Recognizing a strand edge and its surroundings on a DUF6968 protein

The edge of a β-strand offers backbone hydrogen bonds that almost any sequence can accept, so selective recognition has to come from the side chains around it. On this DUF6968 domain-containing protein, from unclassified Hyphomicrobiales, such an edge lies near a helix and loops that mix polar and nonpolar groups. A 90-residue minibinder must pair with the strand while accommodating both kinds of surface.

Target sequence: MLKRRLNLKIQNSLLFVDIRVFPPRESDGCWMCRYEIEWPEGRQTMEAGGSDSVQSLIGALQMIGADLYTSSYHRNGELQSLGDGWTGYGFPVPYNLRDALIGEDARFF

Starting binder: MIRFYLFMVNVLYKDEDGKLKDGLVTVFVRTNDLNVKVRATPDSENNRVLVRLESDSGEVYEEWYPLVGEQVYEVELDGKTLELDVLFVR

A model of the two together, with the target as the first chain:
Amino acid sequence: MLKRRLNLKIQNSLLFVDIRVFPPRESDGCWMCRYEIEWPEGRQTMEAGGSDSVQSLIGALQMIGADLYTSSYHRNGELQSLGDGWTGYGFPVPYNLRDALIGEDARFF
Amino acid sequence: MIRFYLFMVNVLYKDEDGKLKDGLVTVFVRTNDLNVKVRATPDSENNRVLVRLESDSGEVYEEWYPLVGEQVYEVELDGKTLELDVLFVR
Repeated sequence: MLKRRLNLKIQNSLLFVDIRVFPPRESDGCWMCRYEIEWPEGRQTMEAGGSDSVQSLIGALQMIGADLYTSSYHRNGELQSLGDGWTGYGFPVPYNLRDALIGEDARFF
Repeated sequence: MIRFYLFMVNVLYKDEDGKLKDGLVTVFVRTNDLNVKVRATPDSENNRVLVRLESDSGEVYEEWYPLVGEQVYEVELDGKTLELDVLFVR
């Protein structure tokens, strides 16, 4: 299981957004990669598909990036960057959402 | 709530010389208040991919797409409009 925690600052409160990516699994002739994002309002569960396990994993990471960058938390400046020296969340985005990336996310993904 | 879905599939296609080559199709779907299952099935003999979208209600959109770069459509499913983006990379 892959995991990352992001910090969420709302007014004077510090909350966390825990992200989990589960091992890809083969089902019905394709590979599916499940991920979970623990938002303050509830857990989001999604999966990405592909013709092999790596494609499904890459897709899941890109879907997570899309979810983070299109969230109200990102839009409102509440979702904190990964850490010192890395502006952004450390996730790529789908090919058609590259313009949403900031900082080091935009440079390296 | 906006949702994003990705499905990536290796495809075989025939180039301009008739030789089989490897390519990649990525299917991207953006919905608003709609969950979908996304699948893509290649057909190398006809240089196309079958894209299948199925909603939670069981309504299905299914259509063949040629392997010709990026194609963007609006699709109706469960009375809602979603964005479908089909990208072929050779």

All structures and binding effects described here are computed, and none is measured. At the start, binder L6, M8 and N10, on the first strand, hydrogen-bond through their backbones to target G49 and S51, while the second and seventh strands meet the target loop around Y95. Each design is compared with the template, the best sequence so far. Mutated residues always belong to the binder.

The first design is M8Q/T26L/V86M. M8 packs against Q55 and I58 of the target helix, T26 rests on target Y95, and V86 only grazes that tyrosine. Together the mutations are predicted to stabilize the complex, and this design becomes the template. Q8 gives up I58 but keeps the strand pairing and adds a hydrogen bond to the Q55 backbone, while L26 and M86 make much the same contacts as their predecessors. The new bond or a less polar neighbor for Y95 may account for the gain.

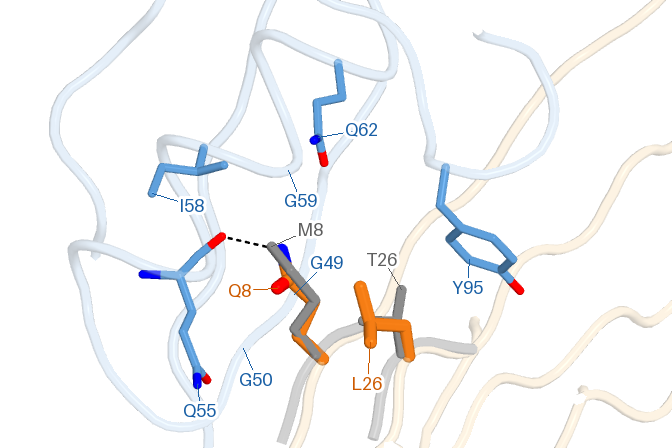
M8Q and T26L with target Q55, I58 and Y95, with old side chains in gray, new ones in orange and target residues in blue. Here and below, any dashes link polar atoms that lie close in one sampled model; a bond that most other predictions lack is treated as absent in the text.

In L24E/D85E, the second-strand leucine being replaced barely reaches target Q55, whereas the seventh-strand aspartate hydrogen-bonds to target Y95 and N96. The pair is predicted to be very harmful. E24 gains a bond to Q55 and E85 still bonds to both loop residues, but position 85 loses its backbone bond and packing with Y95. One extra methylene may put this acid out of register.

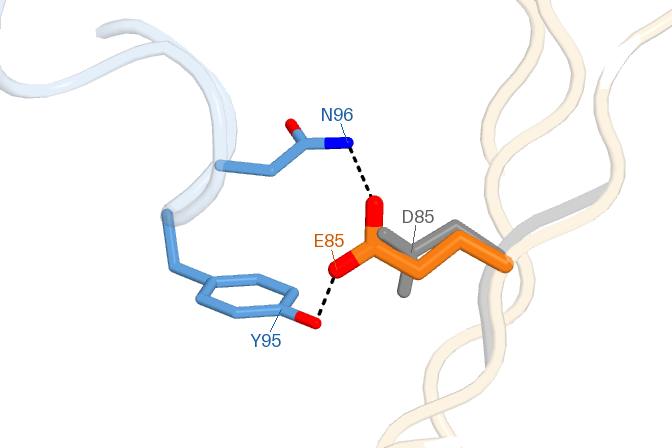
D85E beside target Y95 and N96.

L6Y/F7L/F28I alters three hydrophobic contacts: L6 with target G59, Q62 and M63, F7 with target C30 and G49, and F28 with the target loop from P94 to L97. Strong destabilization is predicted. Y6 adds a bond to Q62, while L7 loses C30 and I28 loses L97. A tyrosine may be too bulky against the helix, although the three effects cannot be separated.

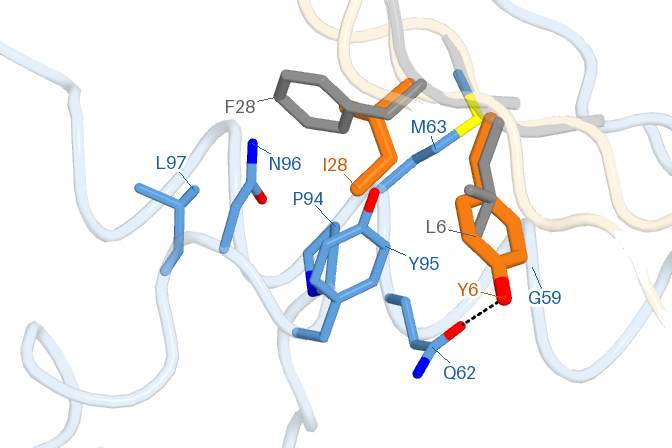
L6Y and F28I with target G59, Q62, M63 and P94 to L97.

R3W/Q8L/F28L replaces the arginine lying on target M46, the glutamine bonded to target Q55 and the phenylalanine covering the loop. The combination is predicted to be severely harmful. No reliable binding pose emerges, so there are no contacts from which to assign a cause.

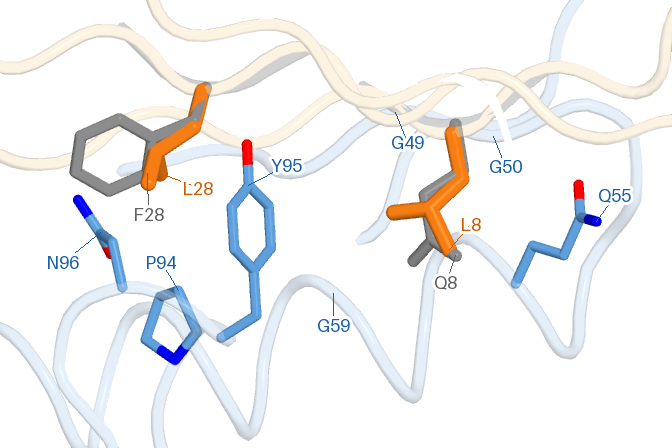
Q8L and F28L with target G49, Q55, P94 and Y95.

N10H/L24N changes two neighbors of target Q55: N10 hydrogen-bonds to it and packs on target S51, and L24 just brushes it. This design is predicted to destabilize the complex. H10 retains only the backbone bond to S51, and binder Q8 loses its bond to the Q55 backbone. N24 forms a bond to Q55, but apparently cannot substitute for the well-placed amide at position 10.

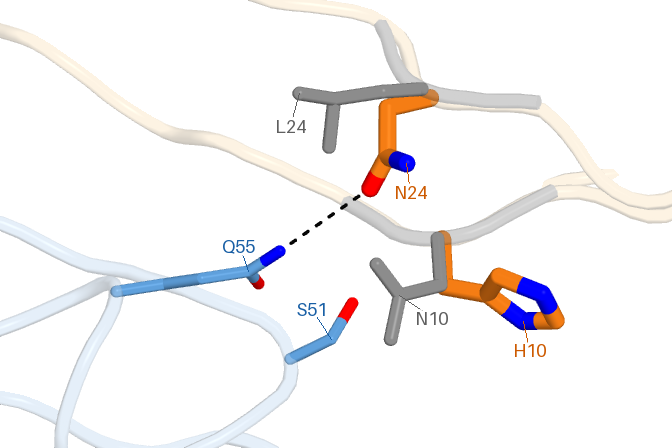
N10H and L24N beside target S51 and Q55.

V9L/N10D changes the same asparagine along with a valine at the fringe of target S51 and Q55. The mutations are predicted to be harmful. L9 stays peripheral and D10 preserves the asparagine's contacts, but its carboxylate lies close to target D52. Repulsion between the two acids is the likely cost.

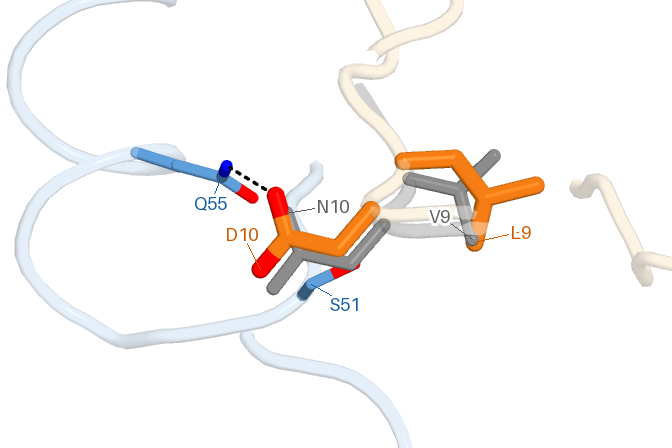
V9L and N10D beside target S51 and Q55.

With F7D/L26V, the mutations fall on the ring covering target C30 and G49 and the leucine against target Y95. They are predicted to destabilize the complex greatly, and the binder has no dependable pose. A carboxylate would be costly to bury on this largely nonpolar patch, though the shorter valine may also contribute.

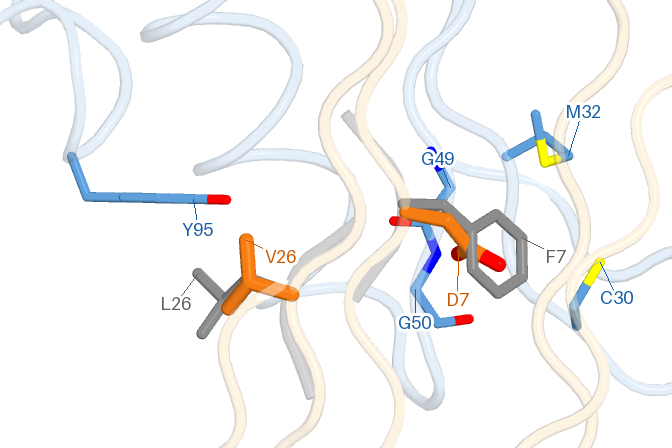
F7D and L26V laid onto the template's pose, near target C30, G49 and Y95.

Q8H/D85F exchanges polar residues at both ends of the site, Q8 at target Q55 and D85 at target Y95 and N96. The predicted harm is large. H8 keeps the glutamine's contacts and adds target I58 and Q62, but F85 merely packs on N96, and binder L26 and F28 lose touch with Y95. A phenyl ring cannot replace the aspartate's hydrogen bonds, which probably help organize this region.

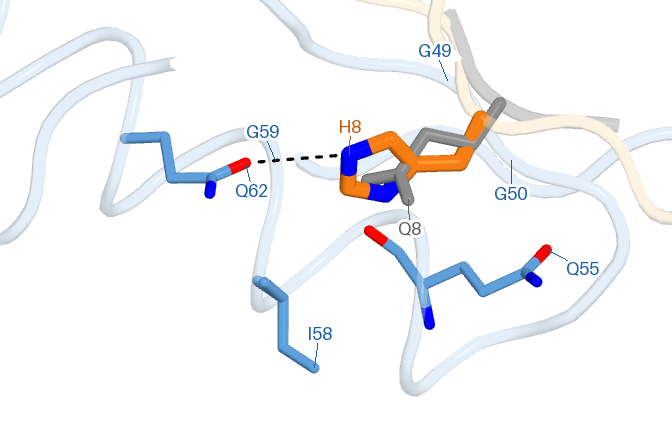
Q8H among target G49, Q55, I58 and Q62.

In F7Y/L24V, the original residues contribute the ring over target C30 and G49 and a marginal contact with target Q55. The change is predicted to be harmless but no improvement, so the template stays. Y7 packs on G49 alone, V24 has no lasting contact, and binder Q8 loses its bond to the Q55 backbone. Neither that bond nor the C30 contact seems indispensable.

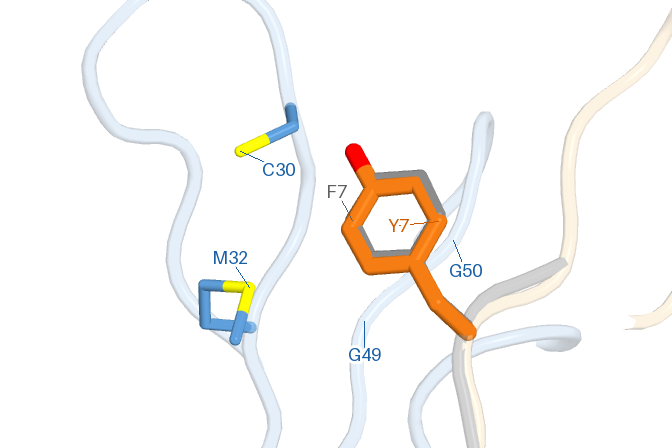
F7Y near target C30, M32 and G49.

F4Q/F7N/E70Y replaces F4, which nestles among target A66, T70 and L97, together with F7 on the target strand and E70, a sixth-strand residue that skims target Y95 and N96. The prediction is of major destabilization, with no trustworthy pose. Trading two aromatic rings for amides plausibly removes too much hydrophobic surface.

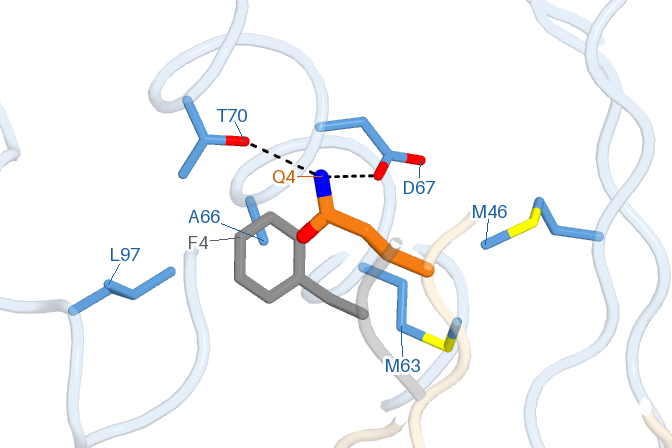
F4Q near target A66, T70 and L97.

L26F/F28V moves an aromatic ring along the second strand, where L26 touches target Y95 and F28 spans target P94 to L97. The pair is predicted to be helpful and becomes the template. F26 packs on Y95, V28 touches only P94 and Y95, and binder L87 gains a backbone bond to Y95. A larger residue at one position and a smaller one at the other may cradle the tyrosine better.

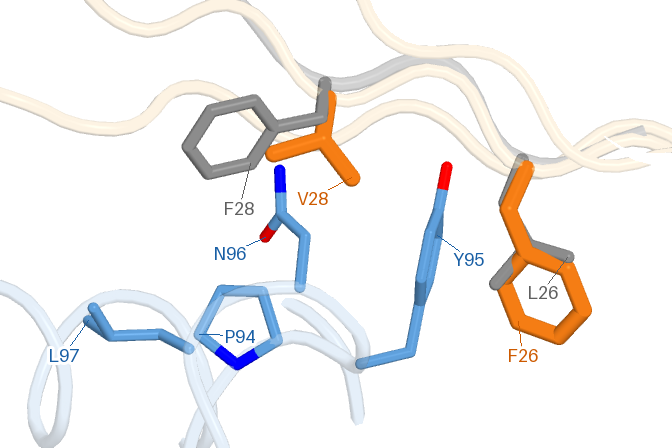
L26F and F28V against target P94, Y95, N96 and L97.

N10A/L87Y removes the amide bonded to target Q55 and enlarges the leucine on target Y95. Both together are predicted to destabilize the complex sharply. A10 keeps only its backbone bond to S51, Y87 packs on Y95 without a backbone bond, and binder Q8 switches its bond from Q55 to Q62. The missing amide is again a reasonable suspect, as is crowding at the loop.

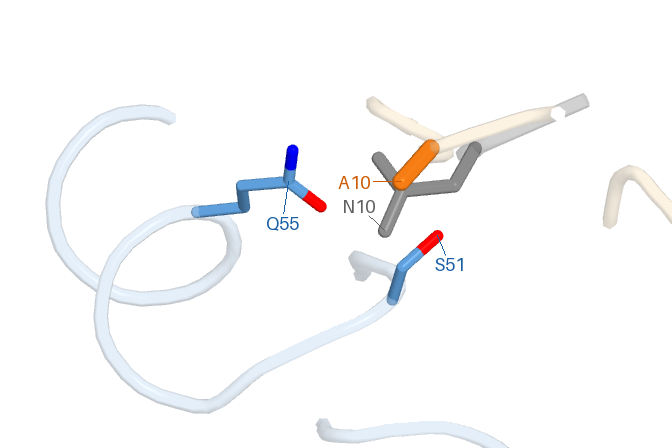
N10A beside target S51 and Q55.

F7M/R39G acts where F7 covers target C30 and G49 and R39, on the third strand, packs on target M32. It is predicted to be harmful. M7 keeps both contacts, while G39 makes no steady one. The loss may come from uncovering M32 or from glycine loosening the binder's sheet.

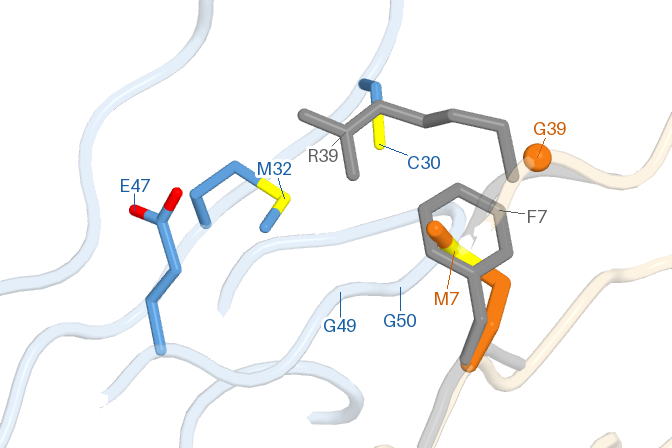
F7M and R39G near target C30, M32 and G49.

F7N/L87K puts polar side chains in place of the same phenylalanine and of the leucine on target Y95. The complex is predicted to be much less stable. N7 loses C30, K87 still packs on Y95 but loses the backbone bond, and binder R3 leaves target M46. Both positions probably prefer nonpolar cover.

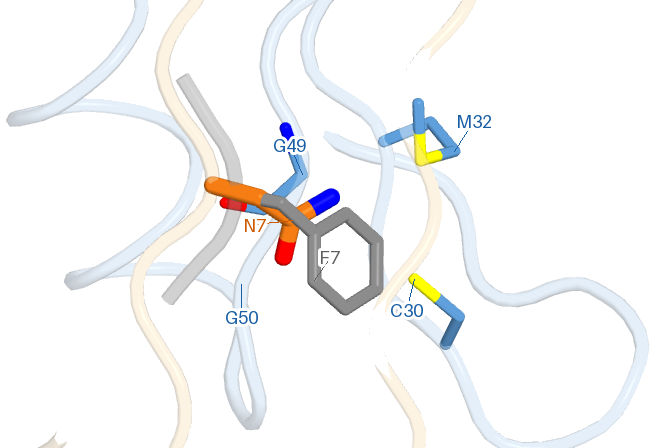
F7N near target C30, M32 and G49.

In L6I/E70R, the leucine packs on target G59, Q62, M63 and P94, and the glutamate hardly reaches target Y95. These mutations are predicted to stabilize the complex and are carried forward. I6 keeps all the leucine's contacts, and R70 packs on Y95. Binder F4 gains target P94 and binder R39 forms a salt bridge with target E47, although L87 loses its backbone bond. Isoleucine's preference for strands and arginine's longer reach could both contribute.

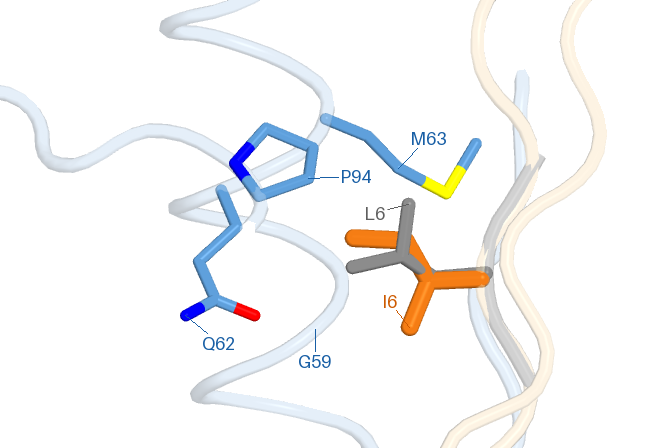
L6I against target G59, Q62, M63 and P94.

F26L/R39W restores leucine in place of the ring on target Y95 and replaces the arginine that engages target M32 and E47. The result is predicted to be harmful. L26 still meets Y95, but W39 only grazes C30, and binder R3 loses target M46. The lost salt bridge and a smaller surface against Y95 are both plausible causes.

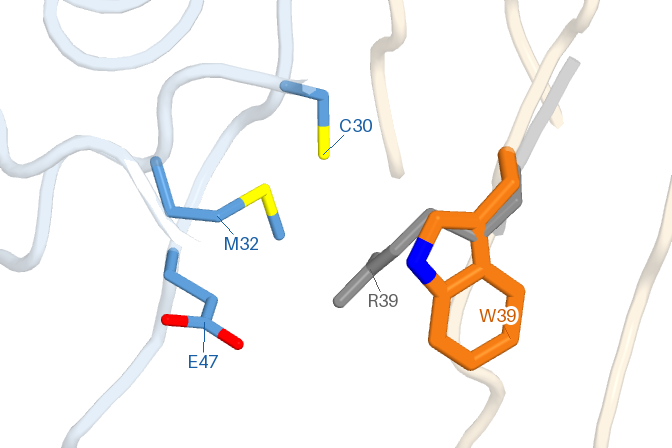
R39W near target C30, M32 and E47.

The best design is therefore the template obtained with L6I/E70R, which carries L6I/M8Q/T26F/F28V/E70R/V86M relative to the start. It is predicted to bind far better than the starting binder, with a confidently modelled interface.

Final binder: MIRFYIFQVNVLYKDEDGKLKDGLVFVVVRTNDLNVKVRATPDSENNRVLVRLESDSGEVYEEWYPLVGRQVYEVELDGKTLELDMLFVR

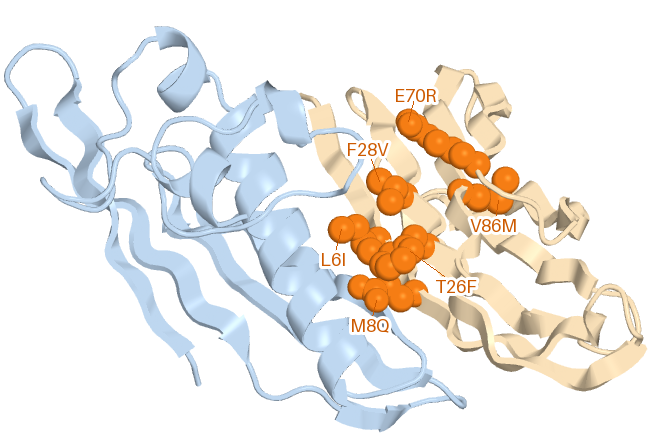
The whole final complex, with the target pale blue, the binder pale orange and side chains that differ from the start as orange spheres.

The predictions favor a first strand paired with target G49 and S51, carrying a hydrophobic ring at position 4, a compact aliphatic residue at 6, an aromatic at 7 and neutral amides at 8 and 10 facing target Q55. Around target Y95 they favor binder F26, V28, R70 and L87, with a short aspartate at 85 bonding to Y95 and N96. Binder R39 suits target M32 and E47. They disfavor small polar residues at 7, an acid at 10 near target D52, and longer or bulkier residues at 85. Because every design combines mutations, each of these preferences is an inference.